# Reshaping a minibinder for a peptidylprolyl isomerase

The target is a peptidylprolyl isomerase from Alphaproteobacteria: MLARIYTDLGNFVISFATSRAPVTCHYFLEIVRAGAFDHSSIFRIVNATNGEFRAETPIHIMQCGFNDTRAPFARTIAHESTQLTGLRHKKWTVSAAREGLGEVYPSFFICMEDEPELDFGGKRHPDGGGFAAFGKITDGFDVLESIYARAGSKEYLTQKIAIANATLVNGHPS

The starting binder has 66 residues: MELSAEELLEAARRYVELFREVKGEKKTMELYYEDFKAIFEELNADSEEVKEVLEEFKEVIEEYER

A model of the two together, with the target as the first chain:
Amino acid sequence: MLARIYTDLGNFVISFATSRAPVTCHYFLEIVRAGAFDHSSIFRIVNATNGEFRAETPIHIMQCGFNDTRAPFARTIAHESTQLTGLRHKKWTVSAAREGLGEVYPSFFICMEDEPELDFGGKRHPDGGGFAAFGKITDGFDVLESIYARAGSKEYLTQKIAIANATLVNGHPS
Amino acid sequence: MELSAEELLEAARRYVELFREVKGEKKTMELYYEDFKAIFEELNADSEEVKEVLEEFKEVIEEYER
Repeated sequence: MLARIYTDLGNFVISFATSRAPVTCHYFLEIVRAGAFDHSSIFRIVNATNGEFRAETPIHIMQCGFNDTRAPFARTIAHESTQLTGLRHKKWTVSAAREGLGEVYPSFFICMEDEPELDFGGKRHPDGGGFAAFGKITDGFDVLESIYARAGSKEYLTQKIAIANATLVNGHPS
Repeated sequence: MELSAEELLEAARRYVELFREVKGEKKTMELYYEDFKAIFEELNADSEEVKEVLEEFKEVIEEYER
């Protein structure tokens, strides 16, 4: 299962690991099918120099969707930890943003480097459960690197990069 | 193109086996059961294999109490 994300700076493609993380994949596929990523954004970029939250455990990510933990579709789902799925946070891994364990909202992030501290037992989240990786980038790498280079001095972007929509696509990346 | 009942069934079987090996919190395991059950219902999947795996889930969860 593939989704294409359309941004003002180009598009990228997510491959969903549905056989590994079916609950998390089902949640995000529901959002794509509903058109509920329409008019969302890339709103947060964390790099080597701008980390301000939990900076003792640095990460390199790009966060997409809605910056609102109470947005429509926010709910608790089963937490599909990297221990259960075998999906580790490597460069290009796509993972679910969350508050507490399993408390997801319509936001995902993309690993721009290997991020072992986001795995189960890692130090990034204080509850030790890590984040639920559910997919990987399979197309649009240059687009994502270009967007990543737009990081500011703060993690949250002052000028968000618009996401017009997301669509399900066939199994052939373009 | 969509999550298939076969994919979900294979994942459920794998999770049951993993939960037998890895101790976790009971409420977390109950969320797995409820989420798998709800997705099977959405897919209109009610085969004997689906009923069997959901029963295995419940059995594993009950063992975590002991």

The site centres on two stretches of the target. One runs from a loop at Thr18 into a helix bearing Pro22, Val23 and His26, and the other from a loop around Ala78 to helical Gln83 and Leu84. The binder meets them with its opening loop and first two helices. Every structure and binding effect here is computed, and none is measured.

## E2I

Glu2, in the binder's opening loop, rests against target Met1 and Arg33. Would binding suffer with isoleucine there? No, it is predicted to hold steady. Ile2 touches target Leu29, Arg33 and Leu168, but its neighbours lose contacts, perhaps cancelling any gain. We keep the starting design.

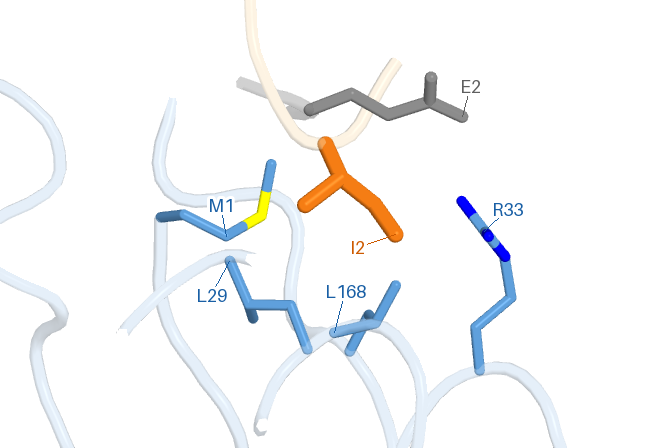
E2I, with the old side chain gray, the new one orange, and target Met1, Leu29, Arg33 and Leu168 blue. Only one of the repeated predictions is pictured each time, with dashes for its possible hydrogen bonds; some don't hold up in repeat predictions, and the text doesn't count them.

## I39Q

Ile39, in binder helix 2, lies against target Val23 and His26. Does glutamine make a tighter or a looser binder? Far looser, by prediction. No reliable bound arrangement emerges, so we can only infer that this patch prefers a hydrophobic side chain.

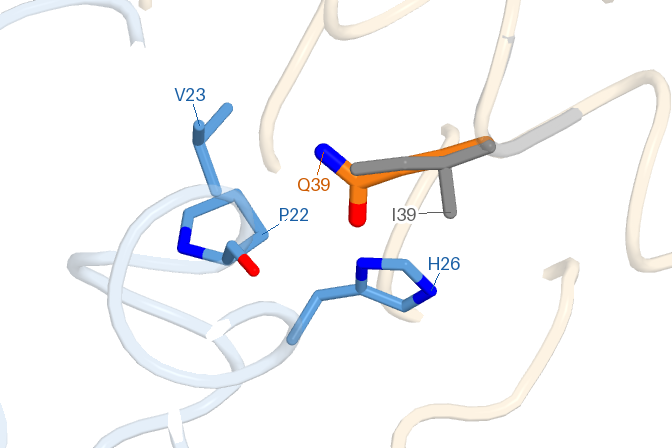
I39Q overlaid on the earlier pose, with target Pro22, Val23 and His26.

## Y15F

Tyr15, in binder helix 1, hydrogen-bonds to the target's Glu80 and Arg20 backbone. Is the binder improved by removing its hydroxyl? Apparently not; predicted binding hardly changes. Phe15 settles against target Pro22 and Leu84, which may offset the lost bonds. Tyrosine stays.

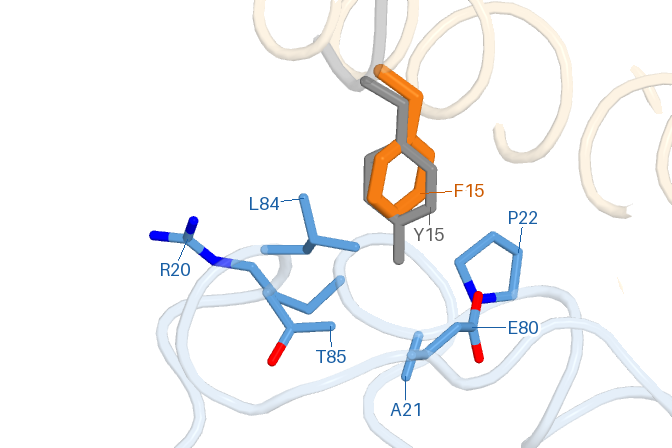
Y15F among target Arg20, Pro22, Glu80 and Leu84.

## Y32H

Tyr32, in binder helix 2, touches target Ala78, His79 and Leu84 and hydrogen-bonds to the His79 backbone. Is histidine harmful or helpful? Very helpful, the prediction says, and this mutant becomes the best design so far. His32 keeps the backbone bond and the Ala78 contact, while binder Glu7 gains packing against target Thr18. The smaller ring may fit more comfortably, though the contacts hardly explain so large a gain.

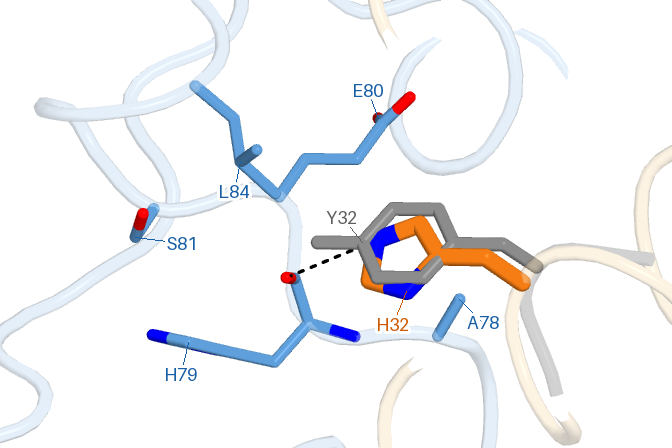
Y32H beside target Ala78, His79, Glu80 and Leu84.

## M1F+A11P

Binder Met1 grazes target Met1 and Asn170, while Ala11, in binder helix 1, sits on target Pro22. Is the double mutant a worse binder? Yes, it is predicted to be far worse. Phe1 reaches target Leu168 and Pro11 still meets Pro22, but binder Glu2 and Glu7 lose their links to target Arg33 and Thr18. Proline may distort the helix, although this pair cannot separate the causes.

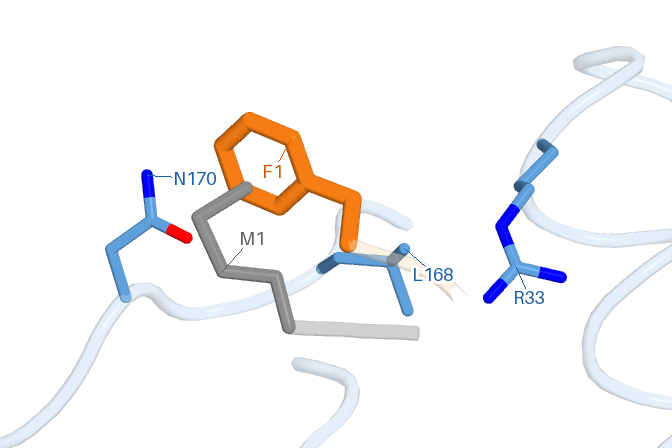
M1F, with the old binder overlaid on the new pose, near target Arg33, Leu168 and Asn170.

## L18V

Leu18, in binder helix 1, leans on target Leu84. Would binding suffer with valine? No, modelled binding stays level. Val18 still reaches Leu84, which seems enough to match leucine, and the substitution is not kept.

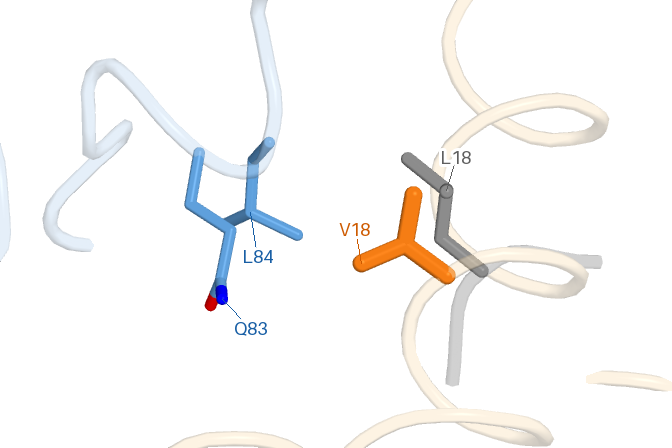
L18V beside target Gln83 and Leu84.

## L18F

Does phenylalanine in place of that same Leu18, facing target Leu84, give a tighter or a looser binder? Tighter, by prediction, so L18F joins Y32H. Phe18 covers target Gln83 as well as Leu84, suggesting that the broad ring uses surface that leucine and valine miss.

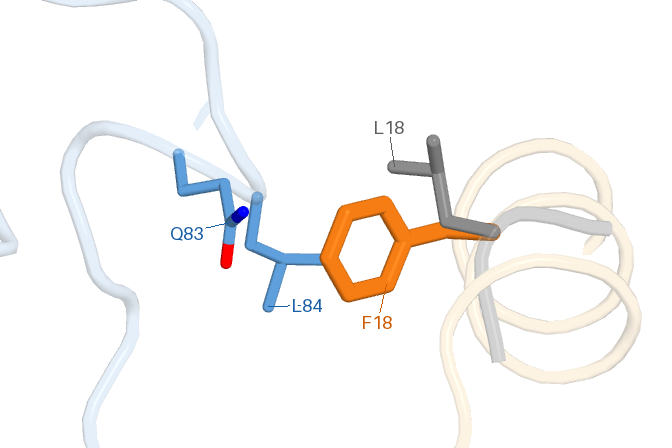
L18F beside target Gln83 and Leu84.

## L3Y

Leu3, in the binder's opening loop, nestles against target Pro22 and His26. Is the binder improved by tyrosine? It appears not; predicted binding worsens. Tyr3 hydrogen-bonds to His26 and touches target Thr18 and Leu29, but leaves Pro22. The new bond may not repay that lost hydrophobic contact.

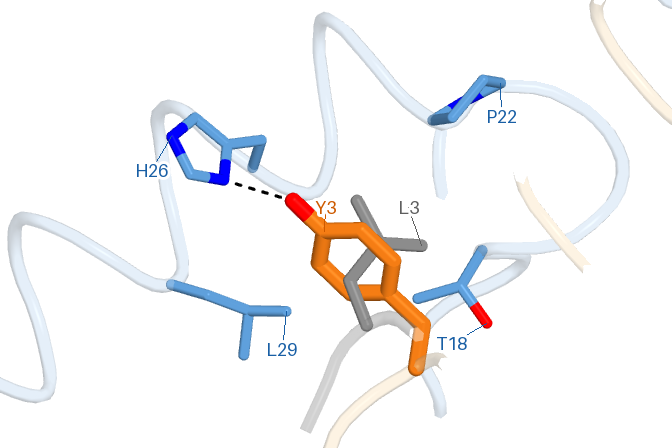
L3Y among target Thr18, Pro22, His26 and Leu29.

## V22I

The binder's Val22, in a loop, only brushes target Gln83. Is isoleucine harmful or helpful? Neither; the computed effect is roughly neutral. The contact remains just as marginal, which probably explains why, and valine stays.

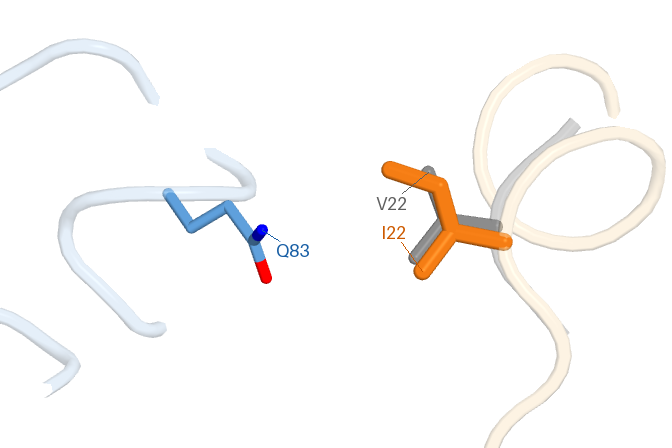
V22I near target Gln83.

## A11R

Binder Ala11 places its methyl group on target Pro22. With arginine there, is the mutant a worse binder than the best design so far? Yes, far worse in the prediction. Arg11 still touches Pro22 and bonds to the target's Ser19 backbone, but brings positive charge close to target Arg20. Binder Glu7 and Arg14 also lose hydrogen bonds, so crowding and repulsion are both plausible.

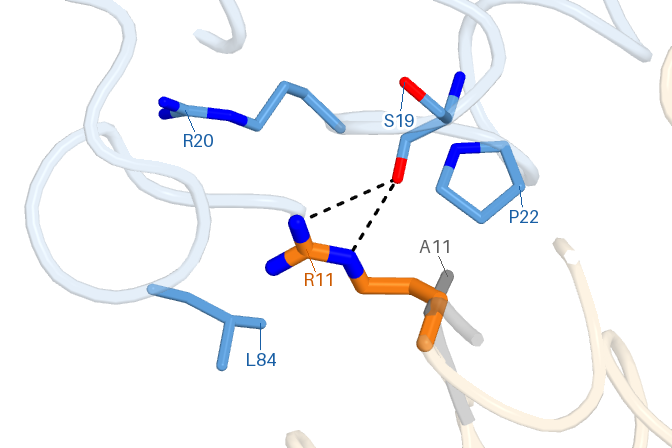
A11R beside target Ser19, Arg20 and Pro22.

## D35N

Asp35, in binder helix 2, touches target Val23 and Ala78 and hydrogen-bonds to the Ala78 backbone. Would binding suffer with asparagine? No, it is actually predicted to improve, and we carry D35N forward. Asn35 has the same partners, so the explanation may be that a neutral amide costs less to shield from water than a carboxylate.

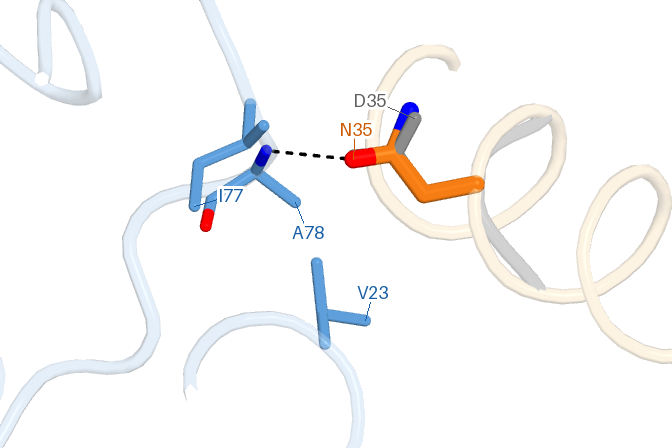
D35N beside target Val23, Ile77 and Ala78.

## L3D+R14W

Binder Leu3 now touches target Thr18 and Pro22, while Arg14, in binder helix 1, bonds to the target's Ser19 backbone. Is this double mutant tighter or looser? It is expected to be much looser, and it cannot be placed reliably. Either a charge on a hydrophobic patch or a bulky ring replacing arginine could be responsible.

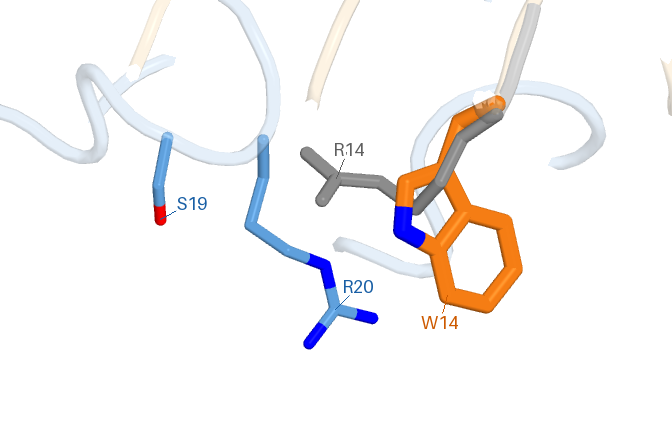
R14W overlaid on the earlier pose, with target Ser19 and Arg20.

## R14P

Is the binder improved if Arg14, the partner of target Ser19, changes alone to proline? It appears not; predicted binding falls sharply, with no trustworthy complex to inspect. Proline cannot donate that hydrogen bond and may also disrupt the helix.

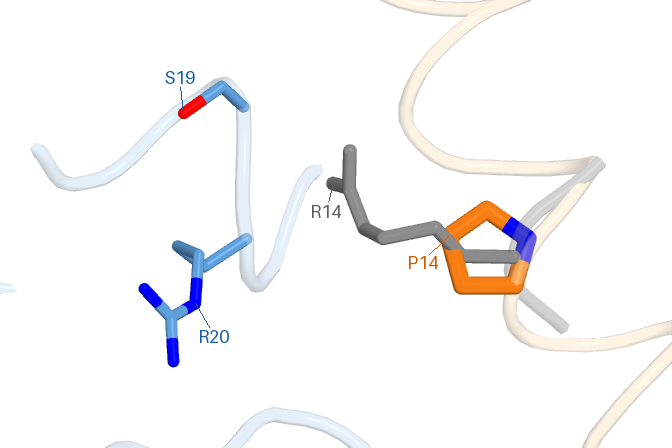
R14P overlaid on the earlier pose, with target Ser19 and Arg20.

## E2G+E7D

Binder Glu2 touches target Arg33, and Glu7, in binder helix 1, hydrogen-bonds to target Thr18. Is shortening both harmful or helpful? Helpful, as modelled, and both enter the best design so far. Gly2 makes little contact, while Asp7 keeps the bond and fits against target Thr18 and Ser19. Binder Leu3, Arg14 and Phe19 gain contacts too. The binder may seat more closely, but neither substitution can claim the credit alone.

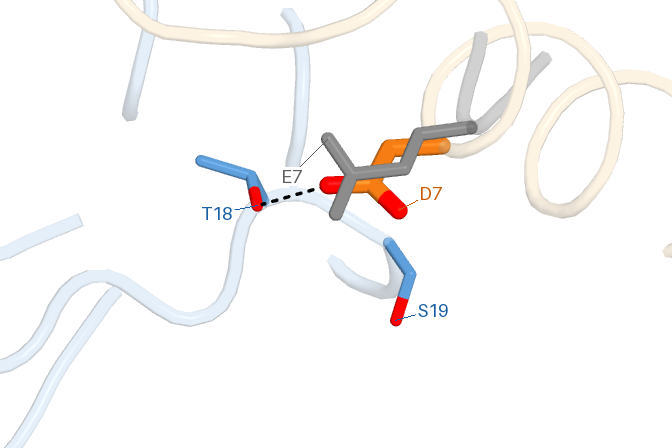
E7D beside target Thr18 and Ser19.

## A11G

Does the binder get worse if Ala11, resting on target Pro22, shrinks to glycine? Yes, predicted binding weakens. Gly11 only skims target Ser19 and Pro22, although binder Glu10 now touches Ser19. Alanine's methyl group probably both fills a small space and steadies the helix.

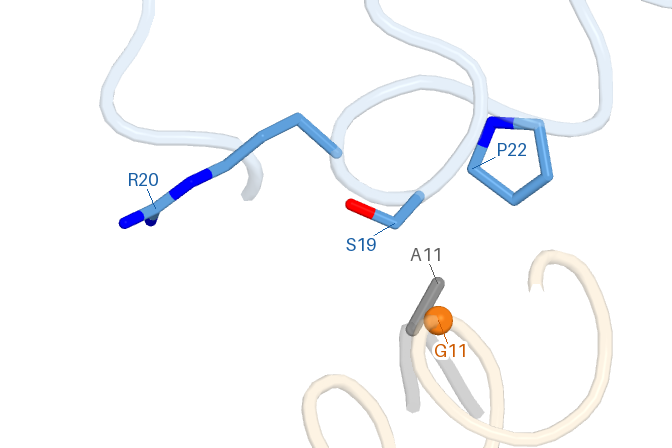
A11G near target Ser19, Arg20 and Pro22.

## M1D

Binder Met1 now scarcely reaches target Arg33. Would binding suffer with aspartate? No, it is expected to hold steady. Asp1 makes a backbone hydrogen bond to Arg33, perhaps worth little at a flexible chain end. Methionine stays.

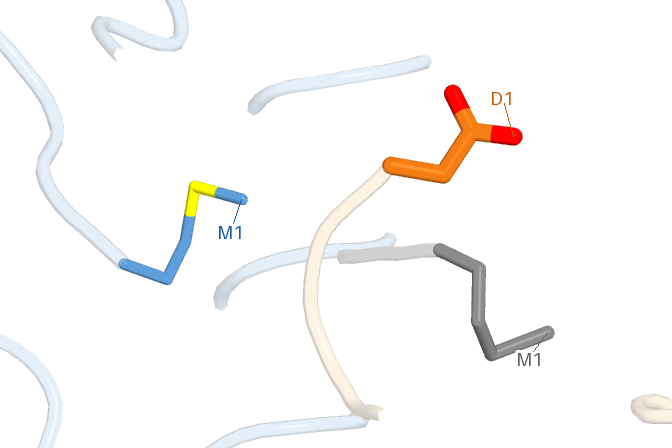
M1D, with the old binder overlaid on the new pose, near target Met1.

## M1F

Does phenylalanine in place of binder Met1, with its faint contact to target Arg33, tighten or loosen binding? Neither; predicted affinity is about the same, and methionine stays again. Phe1 also makes a backbone bond to Arg33. This points to A11P as the likely trouble in M1F+A11P, though the surrounding design has since changed.

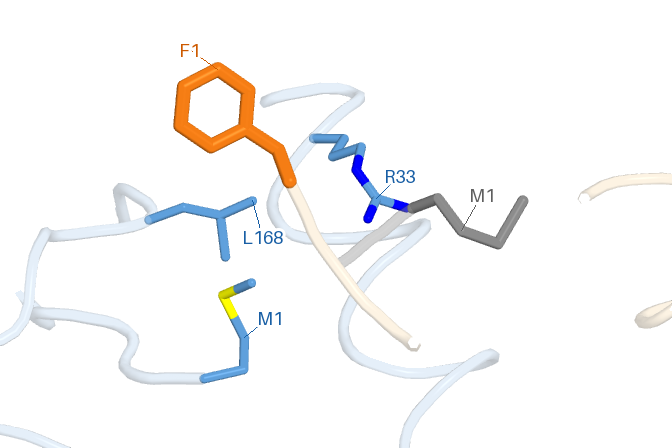
M1F, with the old binder overlaid on the new pose, near target Met1, Arg33 and Leu168.

## L3M+F19M

Binder Leu3 touches target Thr18, Pro22 and His26, and Phe19, in binder helix 1, meets target Leu84. Is the binder improved by two methionines? It appears not; computed binding is far worse. Met3 keeps its partners and adds target Cys25, whereas Met19 has no lasting contact. Losing the ring is the likelier cause, but it is not tested alone.

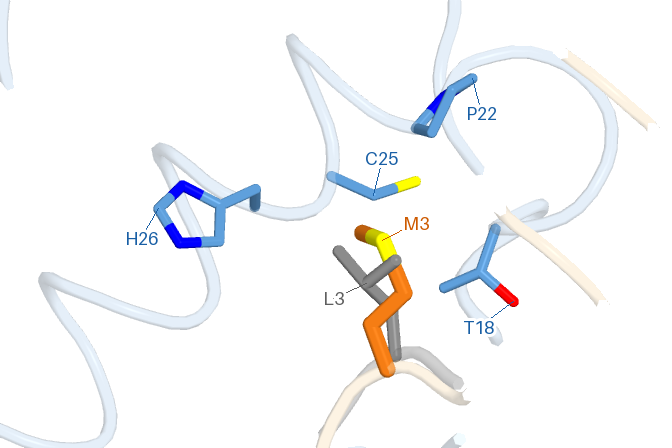
L3M among target Thr18, Pro22, Cys25 and His26.

## L31E

Leu31, in binder helix 2, covers target Ile77 and Ala78. Is glutamate harmful or helpful? It is predicted to be very harmful. Glu31 retains only a glancing contact with Ala78, probably because its charge suits this nonpolar patch poorly.

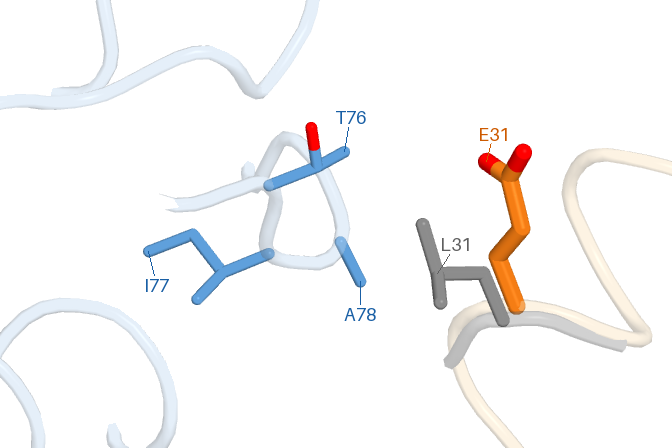
L31E near target Thr76, Ile77 and Ala78.

## What the target asks of a binder

The best design overall carries E2G+E7D+L18F+Y32H+D35N and is predicted to bind far better than the start: MGLSAEDLLEAARRYVEFFREVKGEKKTMELHYENFKAIFEELNADSEEVKEVLEEFKEVIEEYER

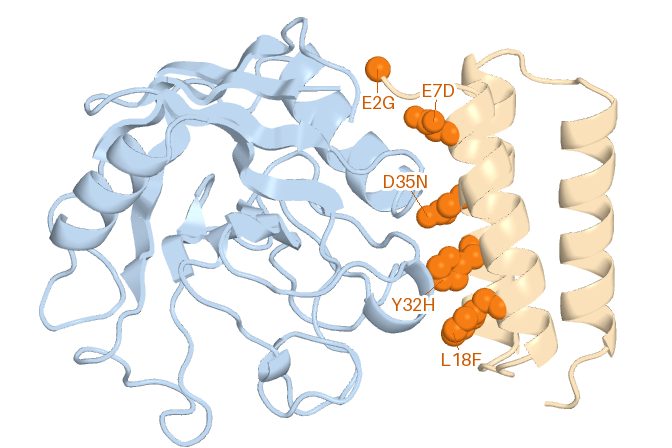
The final complex, with the target pale blue, the binder pale orange and the changed side chains as orange spheres.

Around target Pro22, Val23 and His26, the predictions favor hydrophobic binder residues: Leu3, Ile39 and a small Ala11, alongside the untested Leu8 and Phe36. They also favor binder Leu31 over target Ile77 and Ala78, and aromatic rings by target Leu84, at binder position 18 and probably 19. Tyrosine and phenylalanine serve about equally at position 15.

For polar contacts, they favor binder His32 and neutral Asn35 against the target's His79 and Ala78 backbone, with binder Asp7 and Arg14 bonding to target Thr18 and Ser19. Binder positions 1, 2 and 22 appear tolerant. The changes to avoid, by these predictions, are proline in helix 1, arginine or glycine at position 11, tyrosine at 3, and polar or charged replacements for Leu31 and Ile39.